Mutating a nanobody against an arabinanase C-terminal domain

The surface this nanobody covers is a set of largely hydrophobic strands bordered by loops with acidic and basic side chains. It belongs to an extracellular endo-alpha-(1->5)-L-arabinanase C-terminal domain-containing protein from Gammaproteobacteria. Every structure here is computed, and every binding outcome is inferred from those structures rather than measured.

Target sequence: MKKALTILLSMLLAGIAHGADLSSASLSGKWTFTHMILDGEKTVPVNLGMEFLPSGEVVNYSRAGKEKNRGNYVIDQGVITYTDKRGPQRWEVKQFDGDTLIVDHKGAEMFFTRP

Starting nanobody: QVQLQESGGGLVQAGGSLTLSCAVSGLISSIGQVGWFRQAPGKEREFVAAIDWDDGDPYYTDSVKGRFTISRDNAKNTVFLQMNSLKPEDTAVYYCAAMRKDFPFIFSDQRVFDYWGQGTQVTVSS

A model of the two together, with the target as the first chain:
């Protein structure tokens, strides 16, 4: 008689399951979008401010520090879905440690840091 | 589809001024930002300025800050680059470019711009 096959259910978790906990609470607050990496090459710095609110809103700031507009965000399984009047965009989280956020959007790695 | 047409290039003496125009047509509702890039002989194409299509927020490369102004005429779907205090180093082909709304931020990297004009020559004599 053959033994019952033991299926070890490997947790196929996104990489962020083993890093910092990404949540509305841990993402909340001010961030600076500094630059992107596209095809392995760093872009010219942009240095734009944004703020994630516990309400699910995102405030985008001008370089002068004034509110430009607002969007909304939802976090699900290592993806931030950012939505504003331009429509929804999927940001796949590559790294999050509370002070650094790196997301992939359409093959560009977008870099955010706390101010 | 979006089409971009530059105009206003020419020959100008150092210290002079010139205004470039970029007429934007086609599926304008899909545009997130419009910018200007330039390519001097023997150099790579580089970012000059961009304007957010929705709120008109401008961004400039350091070498043109205080001398160049980017603006938009909302009624005509036209973007302008006012160039003052021109220097011989500003000599280049100037390209208008547009980025779709897919990116929510102003970017200065040509690789995220989907639509390009054919360019207009600016020559600044010393």
């Amino acid at each position: 008689m053959k033994k019952a096959l033991t299926i070890l259910l490997s947790m196929l978790l996104a990489g962020i399951a083993h890093g910092a906990d990404l949540s509305s609470a841990s993402l909340s607050g001010k961030w600076t979008f500094t630059h992107m990496i596209l095809d392995g090459e760093k872009t010219v710095p942009v240095n734009l401010g944004m703020e994630f609110l516990p309400s699910g809103e995102v405030v985008n700031y001008s370089r002068a520090g004034k509110e430009k507009n607002r969007g909304n965000y939802v976090i699900d399984q290592g993806v931030i879905t950012y939505t504003d009047k331009r429509g929804p965009q999927r940001w796949e989280v590559k790294q999050f440690d509370g002070d650094t956020l790196i997301v992939d959007h359409k093959g560009a790695e977008m870099f955010f840091t706390r101010p | 589809q979006v089409q971009l047409q530059e105009s206003g290039g020419g020959l100008v003496q150092a210290g002079g001024s010139l205004t470039l125009s970029c007429a934007v047509s086609g599926l304008i509702s899909s545009i997130g930002q419009v910018g200007w890039f330039r390519q001097a002989p023997g150099k790579e194409r580089e970012f000059v300025a961009a304007i957010d299509w929705d709120d008109g927020d401008p961004y400039y490369t350091d070498s043109v800050k205080g001398r160049f102004t980017i603006s938009r005429d909302n009624a005509k779907n036209t973007v302008f680059l006012q160039m003052n205090s021109l220097k011989p180093e500003d000599t280049a082909v100037y390209y208008c470019a547009a980025m779709r709304k897919d990116f929510p931020f102003i970017f200065s990297d040509q690789r995220v711009f989907d639509y390009w004009g054919q360019g207009t020559q600016v020559t600044v004599s010393s």

Numbering is sequential along each chain, not by an antibody scheme. The binder's CDR2 faces target Arg63, Lys68 and Arg86, while CDR3 lies across the strands and reaches target Glu41. Each mutant is built on and compared with the incumbent, the best design so far.

We begin with Phe105→Leu/Ser108→Arg/Arg111→Val in CDR3. Phe105 sits among target Phe33, Leu48, Met50, Met110 and Phe112, Ser108 grazes target Val44, and Arg111 forms a salt bridge with target Glu41. Predicted binding is far weaker, and the mutant cannot be placed reliably. Leucine may underfill the hydrophobic pocket, but the three mutations cannot be judged separately.

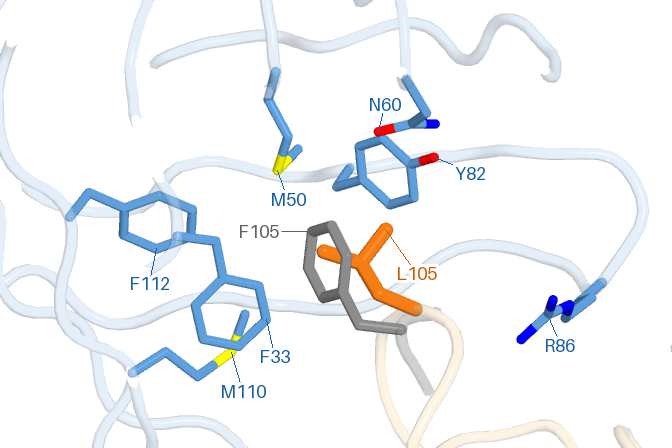
Phe105→Leu near target Phe33, Met50, Met110 and Phe112, with the old side chain gray, the new one orange and target residues blue. These views use one predicted model apiece and draw its polar contacts as dashes; some don't hold up in repeat predictions, and the text doesn't count them.

Gln33→Asn shortens a CDR1 residue that has no consistent target contact. The mutant scores about level with the incumbent. Asn33 hydrogen-bonds to target Arg86, but an exposed hydrogen bond may gain little over one made with water.

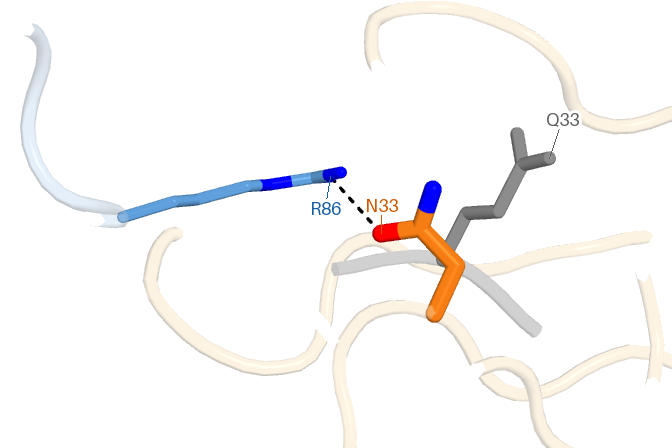
Gln33→Asn beside target Arg86.

Ser108→Ile puts a branched hydrocarbon where serine only brushes target Val44. Predicted affinity is essentially unchanged. Ile108 rests against Val44, while binder Arg111 trades side-chain contact with target Leu38 for a hydrogen bond to the target Lys42 backbone. These shifts may cancel, and the starting design remains the incumbent.

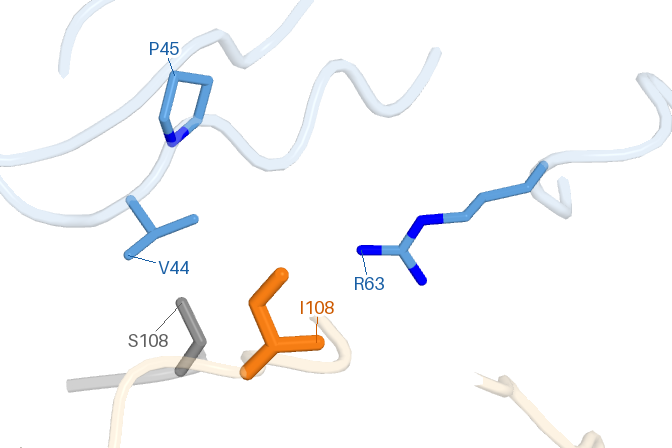
Ser108→Ile with target Val44, Pro45 and Arg63.

Arg111→Ser removes a residue that leans on target Leu38, pairs with Glu41 and hydrogen-bonds to the backbone of both. The modelled interaction gets weaker. No dependable pose emerges, suggesting that this version of CDR3 relies on those contacts.

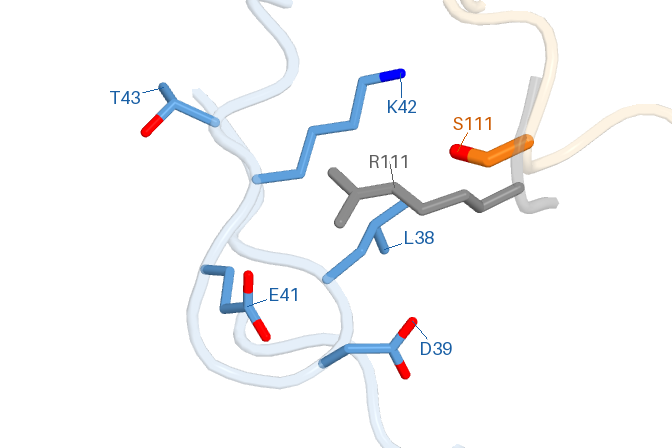
Arg111→Ser with target Leu38, Asp39 and Glu41.

Arg111→Met tests the same contacts with a long, uncharged side chain. This mutant scores below the incumbent. Its placement is also uncertain, so length alone apparently cannot replace arginine here.

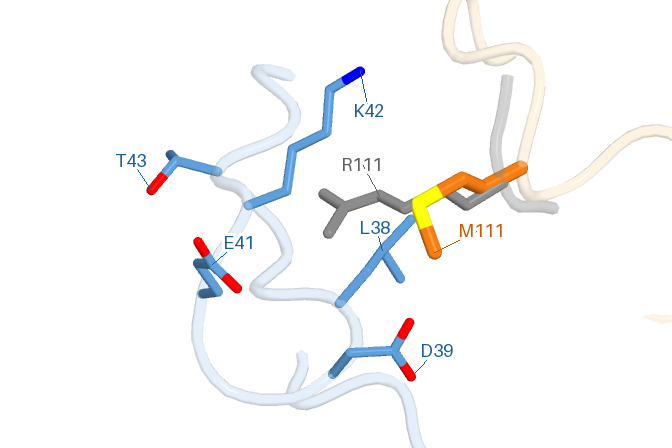
Arg111→Met with target Leu38, Glu41 and Thr43.

Asp57→Glu/Tyr59→Phe/Phe107→Gln spans CDR2 and CDR3. Asp57 pairs with target Lys68, Tyr59 lies against target Arg63, and Phe107 covers target Phe33 and Met36. Predicted binding is stronger, making this the new incumbent. Glu57 keeps the salt bridge and also reaches target Ser62 and the Arg63 backbone. Phe59 stays against Arg63, Gln107 makes only light contact, and binder Asp109 gains a hydrogen bond to the target Val44 backbone. Glutamate's reach may contribute, though no single mutation can take the credit.

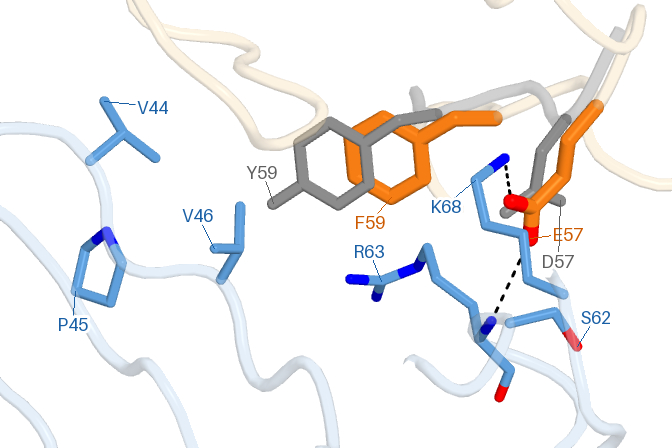
Asp57→Glu and Tyr59→Phe with target Ser62, Arg63 and Lys68.

Glu57→Asp/Phe59→Tyr/Asp109→Asn restores the original CDR2, whose two replacements contact target Ser62, Arg63 and Lys68. It also neutralizes Asp109, which touches target Thr43 and Val44. The combination is expected to hurt binding. Asp57 keeps only Lys68, Tyr59 adds a hydrogen bond to the target Pro45 backbone, and Asn109 meets target Met36 and Thr43. The lost CDR2 reach is one possible cause, and the incumbent stays.

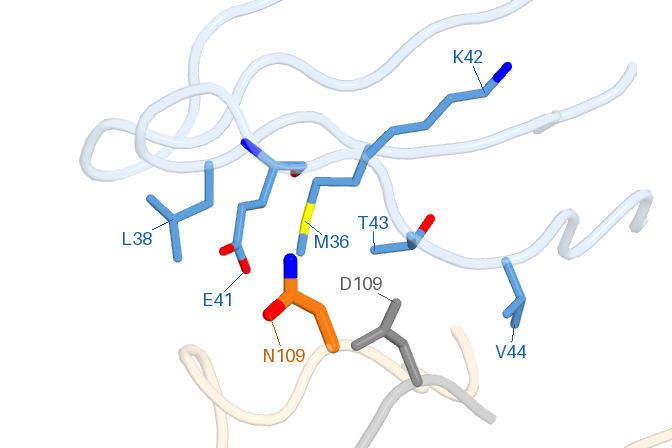
Asp109→Asn with target Met36, Thr43 and Val44.

Asp109→Asn now comes alone, replacing the acid that sits by target Thr43 and hydrogen-bonds to the Val44 backbone. The modelled interaction gets stronger, and the mutation is carried forward. Asn109 contacts target Met36 and Thr43 and hydrogen-bonds to the Glu41 backbone, while binder Gln107 settles against target Phe33 and Met36. A neutral amide probably suits this spot near an acidic loop. Because the previous mutant differs only at positions 57 and 59, the predictions favor Glu57 and Phe59 as a pair.

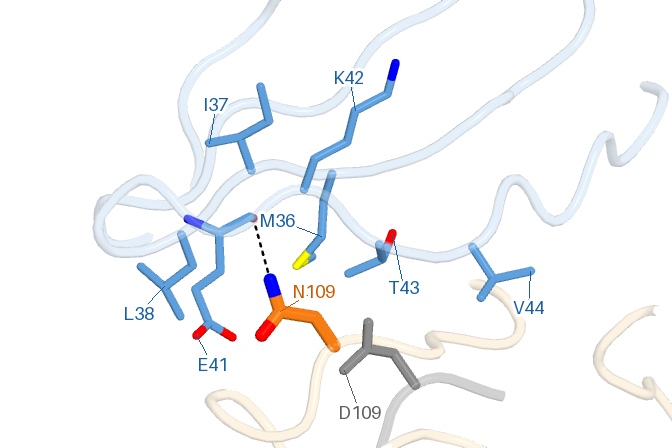
Asp109→Asn with target Met36, Glu41 and Thr43.

Val112→Leu enlarges a CDR3 residue resting on target Met36. Predicted affinity is much lower. Leu112 additionally reaches target Leu38, but binder Pro104, Phe105 and Gln107 lose contact with target Gln89, Trp91 and Phe33, respectively. The extra bulk may shift the loop out of its seat.

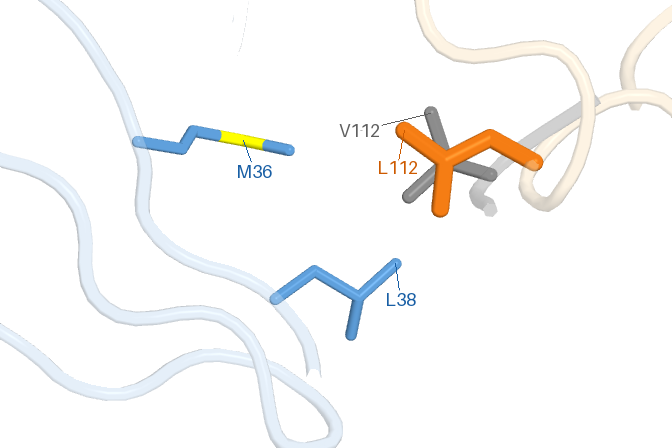
Val112→Leu with target Met36 and Leu38.

Arg111→Ala truncates the arginine, which now touches target Leu38 and Glu41 and retains its salt bridge. Predicted binding holds about steady, so the incumbent stays. Ala111 still touches both residues. The salt bridge thus seems dispensable here, unlike what serine and methionine suggested earlier, perhaps because Asn109 now helps secure the loop.

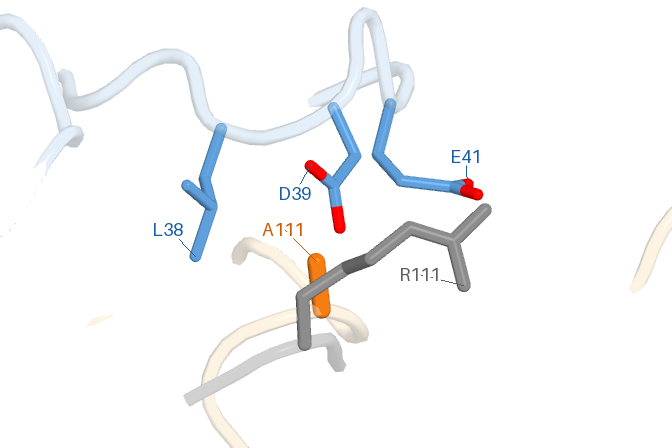
Arg111→Ala with target Leu38, Asp39 and Glu41.

Pro104→Ala opens a CDR3 ring that lies against target Gln89 and Met110. The mutant scores above the incumbent and replaces it. Ala104 contacts target Tyr82 and forms a backbone hydrogen bond to Gln89, while binder Asp102 and Phe105 gain contact with target Lys106 and Met110, respectively. Alanine has the backbone NH that proline lacks, which, with added flexibility, may let the loop seat more closely.

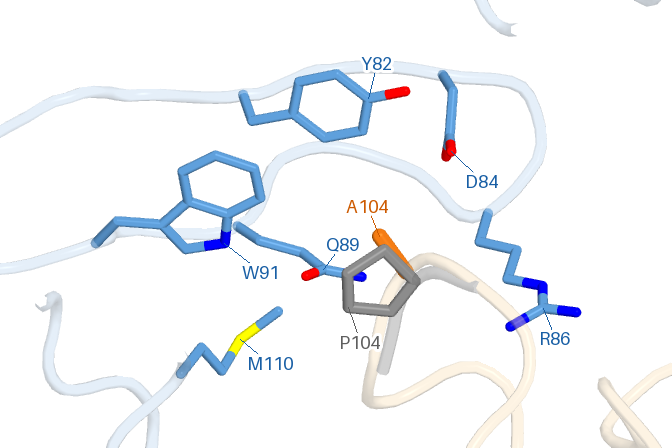
Pro104→Ala with target Tyr82, Gln89 and Met110.

Glu57→Gln removes the charge from a residue that pairs with target Lys68 and contacts Ser62 and the Arg63 backbone. The modelled interaction gets far weaker. Gln57 merely rests against Arg63, and binder Ala104 and Phe105 lose target Tyr82 and Phe112, respectively. Aspartate and glutamate both make the salt bridge, so charge here probably helps position the whole binder.

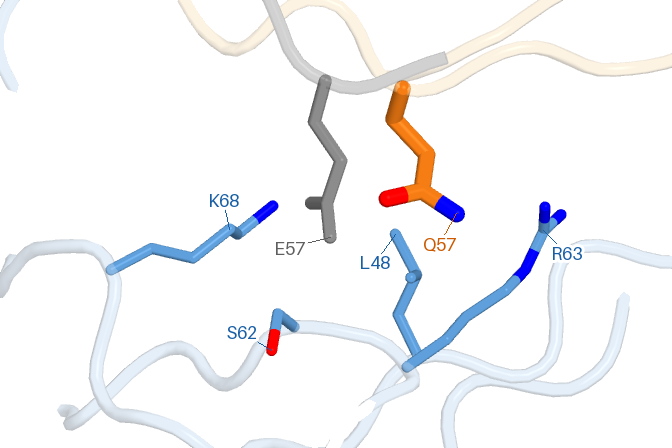
Glu57→Gln with target Ser62, Arg63 and Lys68.

Asp52→Glu/Asp54→Pro/Arg111→Tyr alters two CDR2 acids that pair with target Arg86, along with the arginine beside target Leu38 and Glu41. This mutant scores far below the incumbent, and its binding mode is unresolved. Disrupted pairing with Arg86 is plausible, but so is strain from proline or crowding from tyrosine.

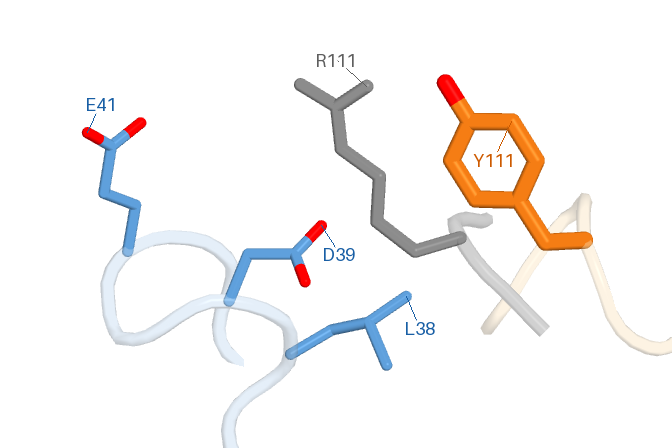
Arg111→Tyr with target Leu38, Asp39 and Glu41.

Ser108→Gly strips the side chain from a serine that by now hydrogen-bonds to target Thr43 and the Val44 backbone. Predicted affinity drops sharply, with no reliable pose. Lost hydrogen bonding and a floppier loop could both contribute, although isoleucine was tolerated before these bonds formed.

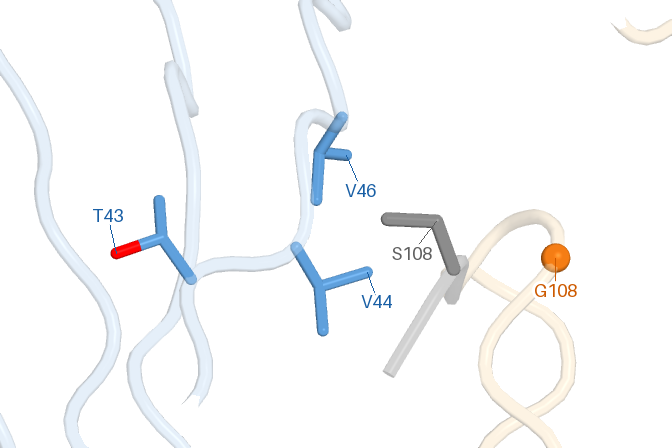
Ser108→Gly with target Thr43, Val44 and Val46.

Gln110→Phe replaces a CDR3 amide that touches and hydrogen-bonds to target Glu41. Predicted binding is weaker. Phe110 keeps the contact without the hydrogen bond, and the binder's own Glu44 now lies near target Glu41. Both changes probably suit this acidic site poorly.

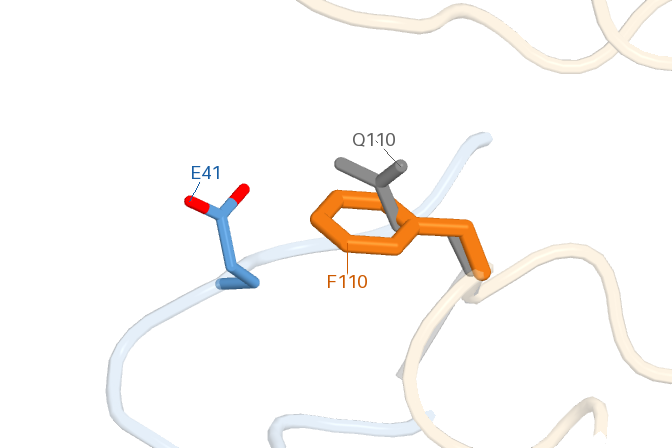
Gln110→Phe beside target Glu41.

Ser108→Arg puts a long cation in place of the serine bonded to target Thr43 and Val44. It is expected to hurt binding greatly, and the model finds no trustworthy placement. Arginine may be too bulky here, or repelled by nearby target Arg63.

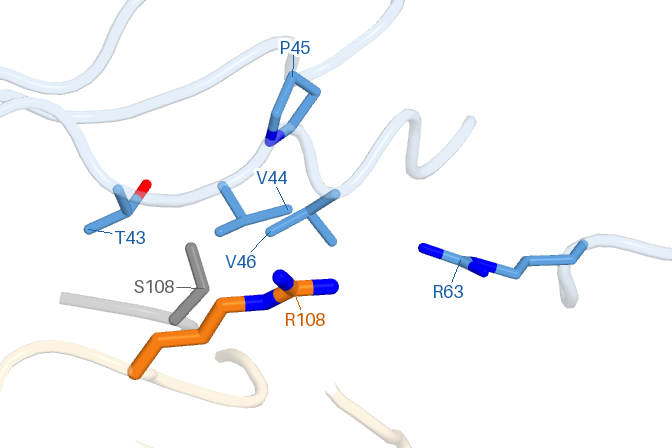
Ser108→Arg with target Thr43, Val44 and Arg63.

The best design carries Asp57→Glu/Tyr59→Phe/Pro104→Ala/Phe107→Gln/Asp109→Asn. Its predicted binding is far stronger than that of the start, and its interface is modelled with confidence.

Final nanobody: QVQLQESGGGLVQAGGSLTLSCAVSGLISSIGQVGWFRQAPGKEREFVAAIDWDDGEPFYTDSVKGRFTISRDNAKNTVFLQMNSLKPEDTAVYYCAAMRKDFAFIQSNQRVFDYWGQGTQVTVSS

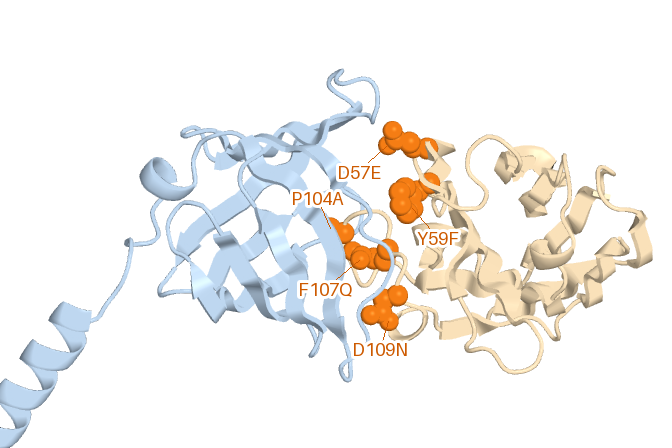
The final complex, with the target pale blue, the binder pale orange and side chains that differ from the start as orange spheres.

Against this target, the predictions favor a hydrophobic CDR3 core with well-matched polar edges. Binder Phe105 fills the pocket around target Phe33, Met50, Trp91 and Phe112, flanked by Phe103 and Ile106, though none was tested alone. Acids at binder positions 52, 54, 55 and 57 face target Arg86 and Lys68, with the clearest evidence for a negative charge at 57, preferably glutamate paired with Phe59. Alanine is favored over proline at binder position 104. Along the target's Glu41–Val44 loop, the models prefer neutral hydrogen-bonding residues: Ser108, Asn109 and Gln110. Binder position 111 accepts arginine or, in the later background, alanine. The changes to avoid in the binder are neutralizing 57, glycine or arginine at 108, phenylalanine at 110, and enlarging Val112 to leucine.